# Tuning a minibinder against inositol-1-monophosphatase

The target is inositol-1-monophosphatase.

Target sequence: MHPMLNIAVKAARRSGTVLNRFSLDLERVNISRQSIRGYADEAYRVAEESAIDVISRAYPDHIISMDGNFVDLNAHKGFLWIVCPIDGLVNFAYGFPFYAVSIVLIQNGRVLQSVVYDPVRNELFTSRRGSGSFLNNRRIRVSGHIVFSDALIGDGFDYINNNDFLCKKSTIGCLSTRKIGSVTLGLAYVACGRLDGFYGNGIDRNHLAAGSILVSEAGGLITDFYGDQRWLESKE

Starting binder sequence: MVEEAVKAIKEIIEKYNPKKFVAGNSLDVMLYLLFAENPEAFKELRKVQKKFLDGLSEEERAEVKKRILEFLRERS

This is the structural model for those sequences.
Amino acid sequence: MHPMLNIAVKAARRSGTVLNRFSLDLERVNISRQSIRGYADEAYRVAEESAIDVISRAYPDHIISMDGNFVDLNAHKGFLWIVCPIDGLVNFAYGFPFYAVSIVLIQNGRVLQSVVYDPVRNELFTSRRGSGSFLNNRRIRVSGHIVFSDALIGDGFDYINNNDFLCKKSTIGCLSTRKIGSVTLGLAYVACGRLDGFYGNGIDRNHLAAGSILVSEAGGLITDFYGDQRWLESKE
Amino acid sequence: MVEEAVKAIKEIIEKYNPKKFVAGNSLDVMLYLLFAENPEAFKELRKVQKKFLDGLSEEERAEVKKRILEFLRERS
């Protein structure tokens, strides 16, 4: 395993351990709905610090960007790490068991590697450019299901109003859809063949970066119609 | 036939101009996802597949896929 990928895995696992501990305490505390946000934000902060500590100790001269910050990929020529300690924060807060840690390494404006760790299932998704995609160190590939009417599709739409992008079976024409609430896991599931495709809008580009390389290195295809073929290098 | 298939698919993409992120296991799934909310685009896409793609060799289909992917990468 490449040294920088190994450090990303260590960081993701440390973050995941934090999330598992918070998840156990959340179940026991029986917190009111108003208090849940603060507890989830604390878990987010502690998990983020845990991952940053691992990365910064190994690579003190690399730049680390936190989730939610805009990153101008063209402004930095060296190594840039993007840490998302909880993709699926609402799911985490409500105990809905679909959330993940993601850690992306970018070199010269291009995604070099990704780690996506699901601490609930202890599933580690990894990818490095040119090396393929892996789930728990076993190579994965996208599914072979090419008949769209039989396809299981991840729904990543963030609905803005009541009559926006609601998928109806007759409109989309696939077998069924799944709205998991974690874009990163949705894309990881395309990479390992659990989903045959994924679509959405208004998705945080940092979360797309983690999943995009997993899909492409597993033999899948990915595109973004927000007006740039190098969509990972531009903000829209 | 390859040129005709590529041209027809490009025309559908340009006509409906979808604005969304898609990922898929294949170009086929990806194209349907691009037009997931548009029944008329689906109908046109199915007609093109039947008319132009069903008669192509594996090598010719691979070339169509390659050229459509290049087109999608070039859009702004």

All structures and binding effects described here are predicted by computation, and none has been measured in a laboratory.

## The loops beside the strand and the second helix

Trial 1 makes two swaps in the starting binder, K19A and N25E. Once they are introduced, the predicted interaction with the target weakens. Binder Lys19 only grazes target Phe225 and Tyr226, but Asn25, in the loop after the binder's strand, is closely engaged. It rests against target Val142 and Asp196, hydrogen-bonds to Ser143 and to the backbones of Ser143 and His145, and pairs its own backbone with that of Asp196.

The variant cannot be placed reliably on the target. Glutamate is longer than asparagine, carries a negative charge and lacks the amide that donates hydrogen bonds, so N25E is the likelier cause, although the swaps are not tested separately. The starting binder remains the baseline, the best design so far and the one on which the next trial is built.

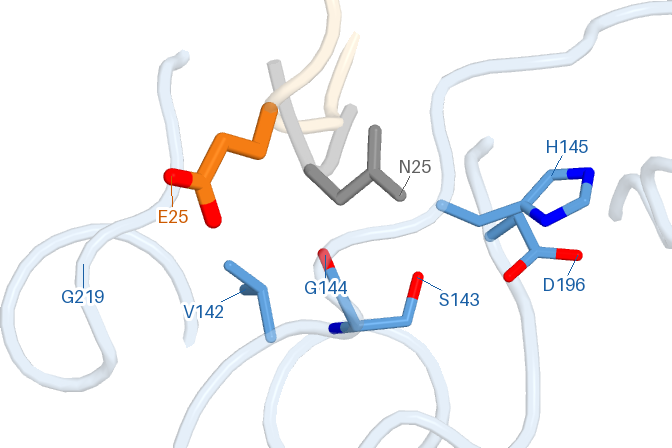
The N25E swap near target Val142, Ser143, His145 and Asp196, with the old side chain in gray, the new one in orange and target residues in blue. In every panel, a dashed line is a polar contact in that particular model; some don't hold up in repeat predictions, and the text doesn't count them.

Trial 2 combines K20E with N25L. With these in place, predicted binding falls. Binder Lys20, in the loop before the strand, has only glancing contact with target Gly200 and the stretch from Thr223 to Tyr226. Leucine at position 25 is close to asparagine in size, but its side chain cannot form hydrogen bonds. Again no dependable bound structure emerges, and both swaps are dropped. The two trials suggest that the polar contacts of Asn25 matter, though each includes a second change.

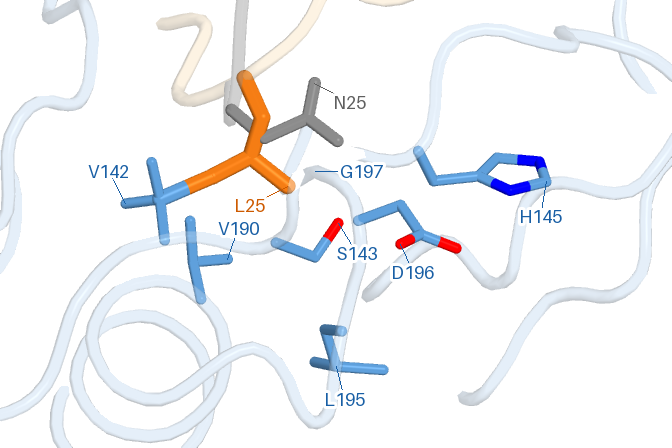
The N25L swap among target Val142, Ser143, His145 and Asp196.

Trial 3 places D28N and L33F in the binder's second helix. Set against the baseline, this variant is predicted to be the inferior binder. Binder Asp28 merely brushes target Ile146, whereas Leu33 nestles among target Phe148, Ile153, Gly197 and Tyr199. Phenylalanine is also hydrophobic, but its rigid ring may be too bulky for that space. The variant has no trustworthy position on the target in which to check this, and D28N could contribute. The baseline is unchanged.

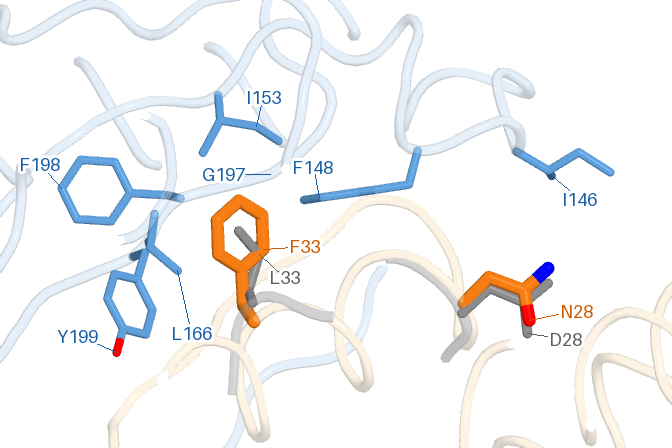
The L33F and D28N swaps with target Ile146, Phe148, Ile153 and Tyr199.

## The strand and its surroundings

Trial 4 tests F21Y alone. Computationally, the binder carrying it binds comparably to the baseline. Binder Phe21 extends from the strand into a largely hydrophobic pocket formed by target Leu187, Phe198, Ile203, Leu208, Ile222 and Thr223, while its backbone hydrogen-bonds to that of Gly200. Tyrosine keeps the backbone bond and much of the packing, gives up Ile203 and Thr223, touches Asp224 and adds a hydrogen bond to target Ser212. That bond may only repay the cost of taking a hydroxyl out of water. Phe21 stays.

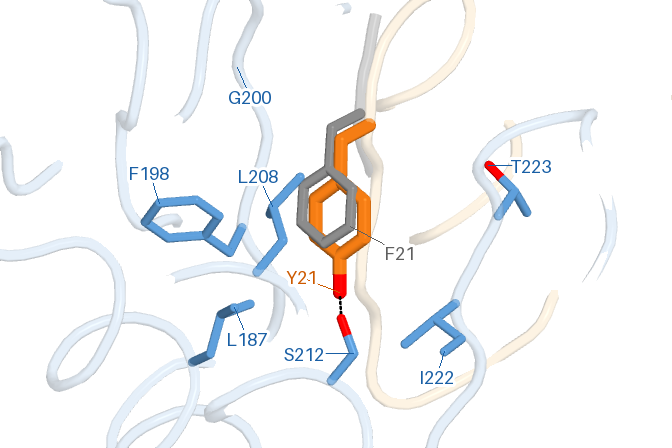
The F21Y swap with target Leu187, Phe198, Leu208, Ser212 and Ile222.

Trial 5 moves along the strand to A23G. Once this swap is made, the modelled interaction weakens. Binder Ala23 pairs its backbone with target Phe198 and lies against Ile222, while the glycine variant has no convincing bound arrangement. Glycine removes the methyl group and makes the backbone more flexible, which plausibly costs both packing and strand stability. The swap is discarded.

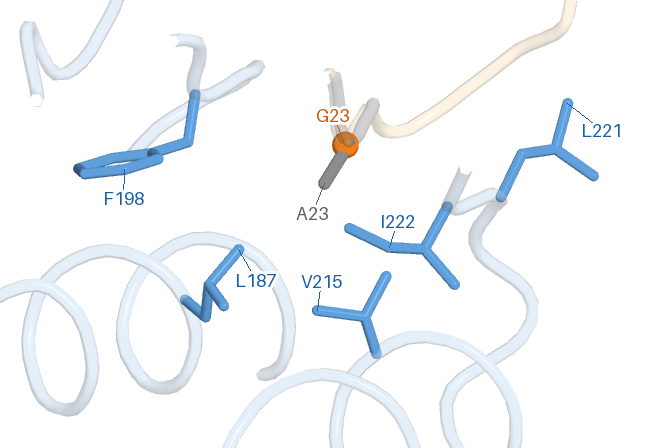
The A23G swap near target Phe198, Val215 and Ile222.

Trial 6 tries a larger side chain at the same position, A23L. With leucine in place, computed binding drops. The contacts of alanine with target Phe198 and Ile222 give way to a complex too uncertain to interpret. A hydrophobic side chain suits these neighbours chemically, but strand pairing holds the two backbones close together, and there may be too little room for leucine. Ala23 is retained.

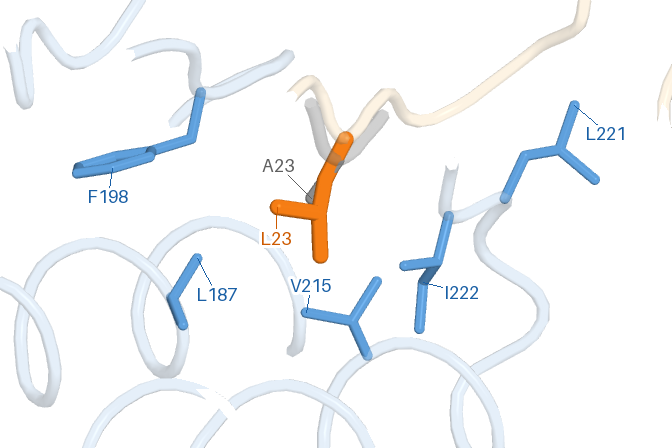
The A23L swap beside target Leu187, Phe198, Val215 and Ile222.

Trial 7 introduces A23I. Compared with the baseline, its predicted binding is inferior. Isoleucine generally favors strands, yet this variant also lacks a well-defined placement on the target, and the baseline stands. Taken together, the three swaps at binder position 23 suggest a narrow size preference, with glycine supplying too little and leucine and isoleucine too much.

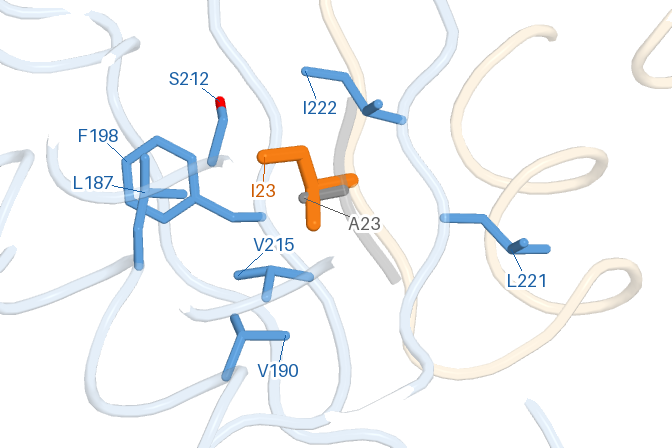
The A23I swap surrounded by target Leu187, Val190, Phe198, Val215 and Ile222.

Trial 8 pairs K20V with V29T. In the calculations, the binder carrying both binds more favorably than the baseline. Where binder Lys20 only skims the surface, Val20 settles against target Phe157. In the second helix, Thr29 keeps the contact that the similarly shaped valine makes with target Phe148. Binder Ala23 also gains a contact with target Val215.

Valine offers a compact nonpolar surface to an aromatic ring and may help order the start of the strand. That is a reasonable explanation, but the gain belongs to the pair, and both swaps enter the baseline.

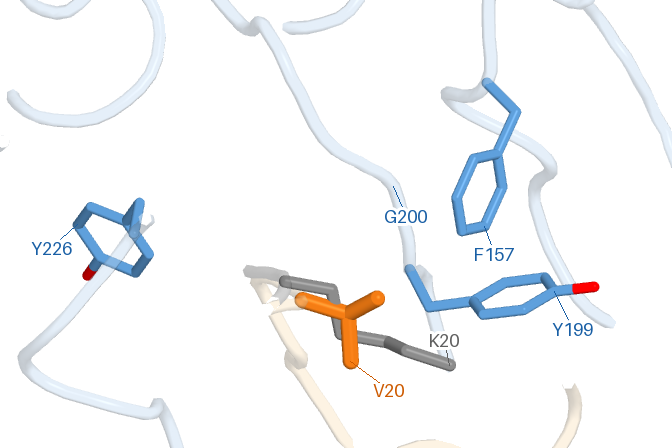
The K20V swap with target Phe157, Tyr199, Gly200 and Tyr226.

Trial 9 repeats F21Y on this updated baseline. Once it is introduced, the predicted interaction remains about as strong. Binder Tyr21 again hydrogen-bonds to target Ser212 and preserves the contacts with Leu187, Leu208 and the Gly200 backbone. It trades target Phe198 and Ile203 for Thr223 and Asp224, and binder Lys19 now leans on target Tyr226. In both backgrounds, then, the added hydrogen bond comes with no clear net benefit. Phenylalanine is kept.

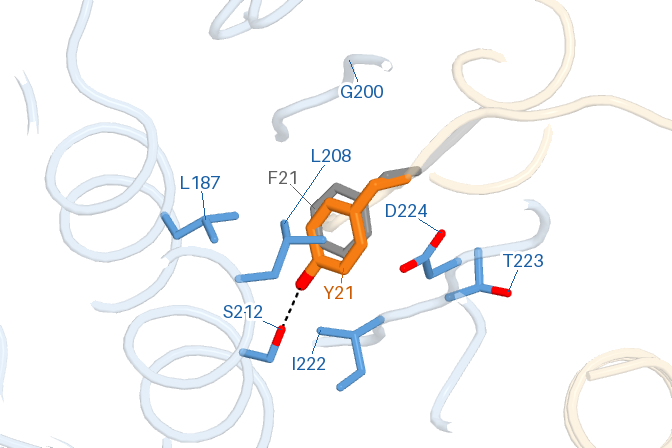
The F21Y swap with target Leu187, Leu208, Ser212, Thr223 and Asp224.

Trial 10 combines G24A in the strand with Y32S in the second helix. With the two in place, predicted binding rises. Binder Ala24 makes the same backbone hydrogen bond to target Leu221 as glycine, and Ser32 touches target Phe148 as tyrosine does. Elsewhere, binder Leu69 loses its contact with Leu221. These contacts do not explain the improvement. Alanine may restrain the strand in its bound shape, but its effect cannot be separated from that of Y32S. Both swaps are carried forward.

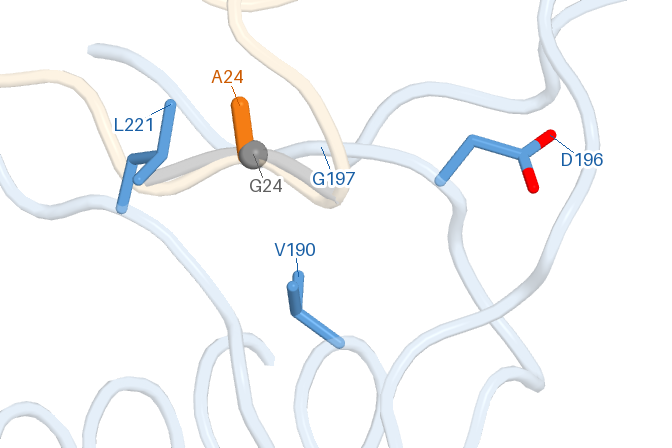
The G24A swap near target Val190, Asp196, Gly197 and Leu221.

Trial 11 makes F21I and E37L. Set against the baseline, the variant is about equal in modelled binding. Binder Ile21 keeps the backbone bond to target Gly200 and the contact with Leu208, and reaches Ile203, but loses the ring's contacts with Leu187, Phe198, Ile222 and Asp224. In the loop after the second helix, Leu37 lies against target Phe157 and Tyr199 as Glu37 does, without the hydrogen bond to Tyr199.

Other contacts shift too. Binder Ala23 and Leu69 pick up target Ile222 and Leu221, respectively, while binder Val22 and Ala36 lose their packing against Thr223 and Tyr199. Gains and losses may cancel, and neither swap is adopted.

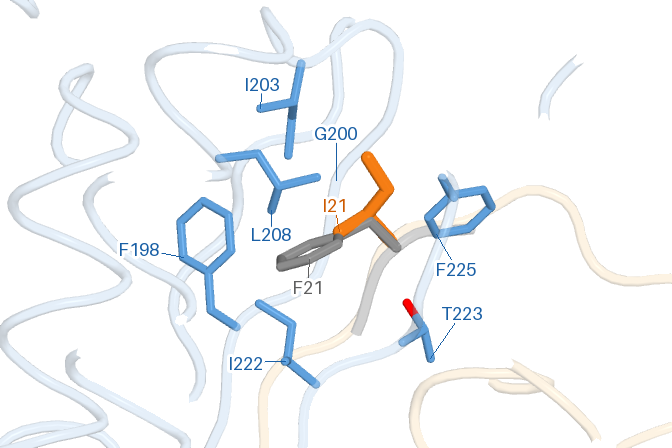
The F21I swap with target Phe198, Gly200, Ile203 and Leu208.

## The helical face of the binder

Trial 12 alters the binder's C-terminal end with E74D and S76M. Computationally, this variant binds much as the baseline does. Binder Glu74, in the fourth helix, has no lasting contact with the target, and Asp74 only just reaches target Arg230. Binder Ser76 brushes the same arginine, whereas the longer Met76 rests on target Thr223 and Asp224. Chain ends are often mobile, so packing there may be worth little. The baseline stays as it is.

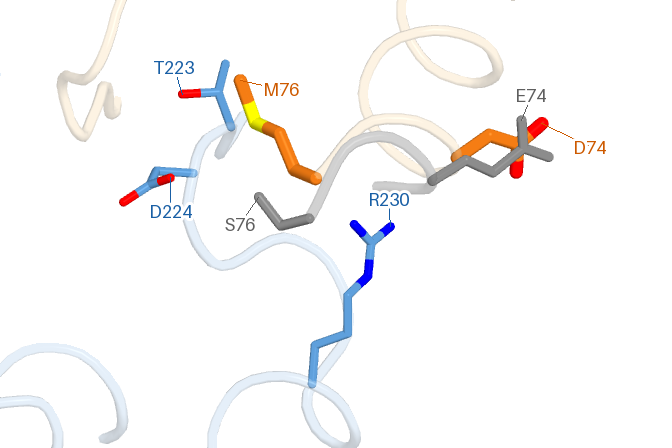
The S76M and E74D swaps near target Thr223, Asp224 and Arg230.

Trial 13 makes a single swap in the fourth helix, K65A. Once it is introduced, the predicted interaction strengthens. Both lysine and alanine at binder position 65 touch target Leu221, but with alanine present, binder Leu69, one helical turn away, gains contacts with target Leu221 and Thr223. Replacing a long, charged side chain with a small, helix-favoring one probably lets the helix sit more snugly on this surface. Here the benefit can be assigned to one swap, and Ala65 joins the baseline.

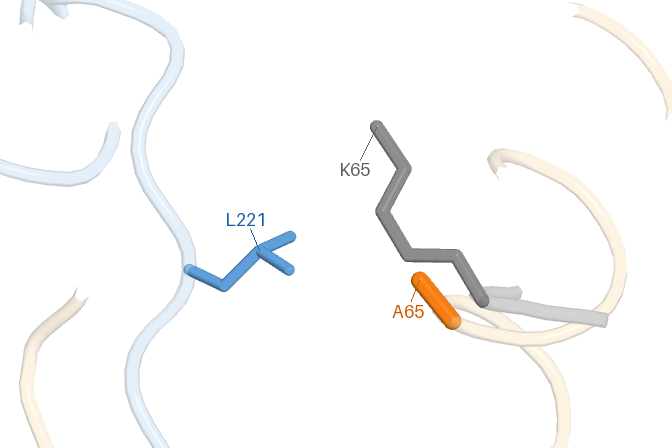
The K65A swap beside target Leu221.

Trial 14 combines F42P and L69K. With these swaps in place, expected binding falls. Binder Phe42, in the third helix, touches target Phe148, whereas Pro42 makes no persistent contact and may distort the helix because it lacks a backbone amide hydrogen. Binder Lys69 gives up leucine's packing against target Leu221 and Thr223 and only grazes Ile222. Either loss of hydrophobic contact could account for the result, and neither swap is kept.

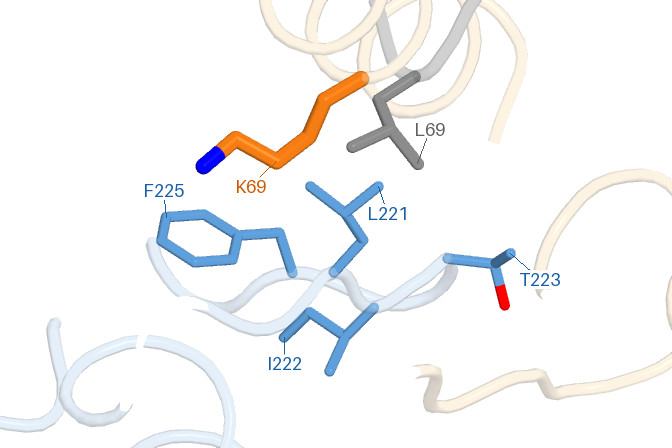
The L69K swap with target Leu221, Ile222, Thr223 and Phe225.

Trial 15 introduces M30I and E37Y. Compared with the baseline, the variant shows inferior predicted binding. In the second helix, binder Ile30 retains methionine's contacts with target Leu221 and Thr223. Binder Tyr37 still meets target Phe157 and Tyr199 and extends to Phe165 and Ile172, but the hydrogen bond to Tyr199 disappears, as does the packing of binder Ala36 against that residue.

The same two losses occur in trial 11 without a net penalty, so they are an incomplete explanation. The bulk of tyrosine or the branching of isoleucine within a helix may also count against the pair. The baseline is retained.

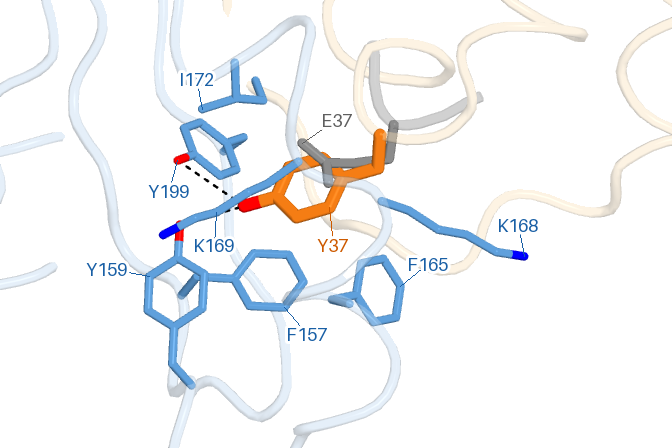
The E37Y swap among target Phe157, Phe165, Ile172 and Tyr199.

## The interface as a whole

The best design overall is the baseline established in trial 13, carrying K20V, G24A, V29T, Y32S and K65A. It is predicted to bind far better than the starting binder, and its interface is modelled with confidence.

Final binder sequence: MVEEAVKAIKEIIEKYNPKVFVAANSLDTMLSLLFAENPEAFKELRKVQKKFLDGLSEEERAEVAKRILEFLRERS

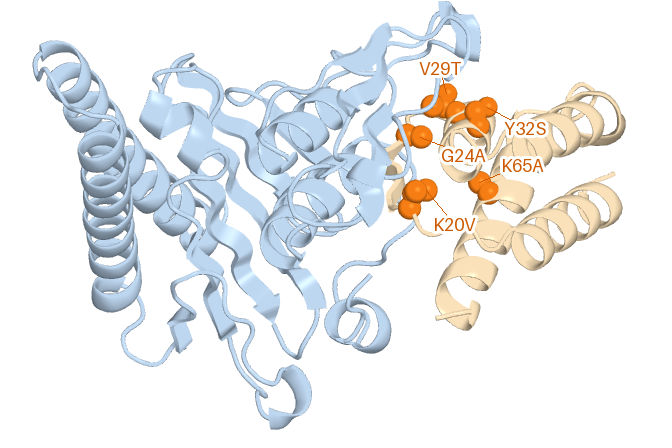
The whole final complex, with the target in pale blue, the binder in pale orange and the side chains that differ from the start as orange spheres.

The predictions favor a binder whose strand, at positions 21 to 24, forms backbone hydrogen bonds with target Phe198 and Gly200 on one side and Leu221 and Thr223 on the other. Position 21 suits a sizeable hydrophobic side chain: phenylalanine serves, and tyrosine, or isoleucine together with E37L, does about as well. Position 23 favors alanine, and position 25 appears to need asparagine for its hydrogen bonds to target Ser143 and His145. Binder Val20 with Thr29, and Ala24 with Ser32, are supported as pairs.

Around the strand, the models favor binder Leu33 against target Phe148 and Ile153, Phe42 against Phe148, and Met30 and Leu69 against Leu221 and Thr223, with a small alanine at position 65. They argue against glycine or bulky side chains at position 23 and, on the less certain evidence of paired swaps, against replacing Asn25, enlarging Leu33, combining Pro42 with Lys69, or combining Ile30 with Tyr37.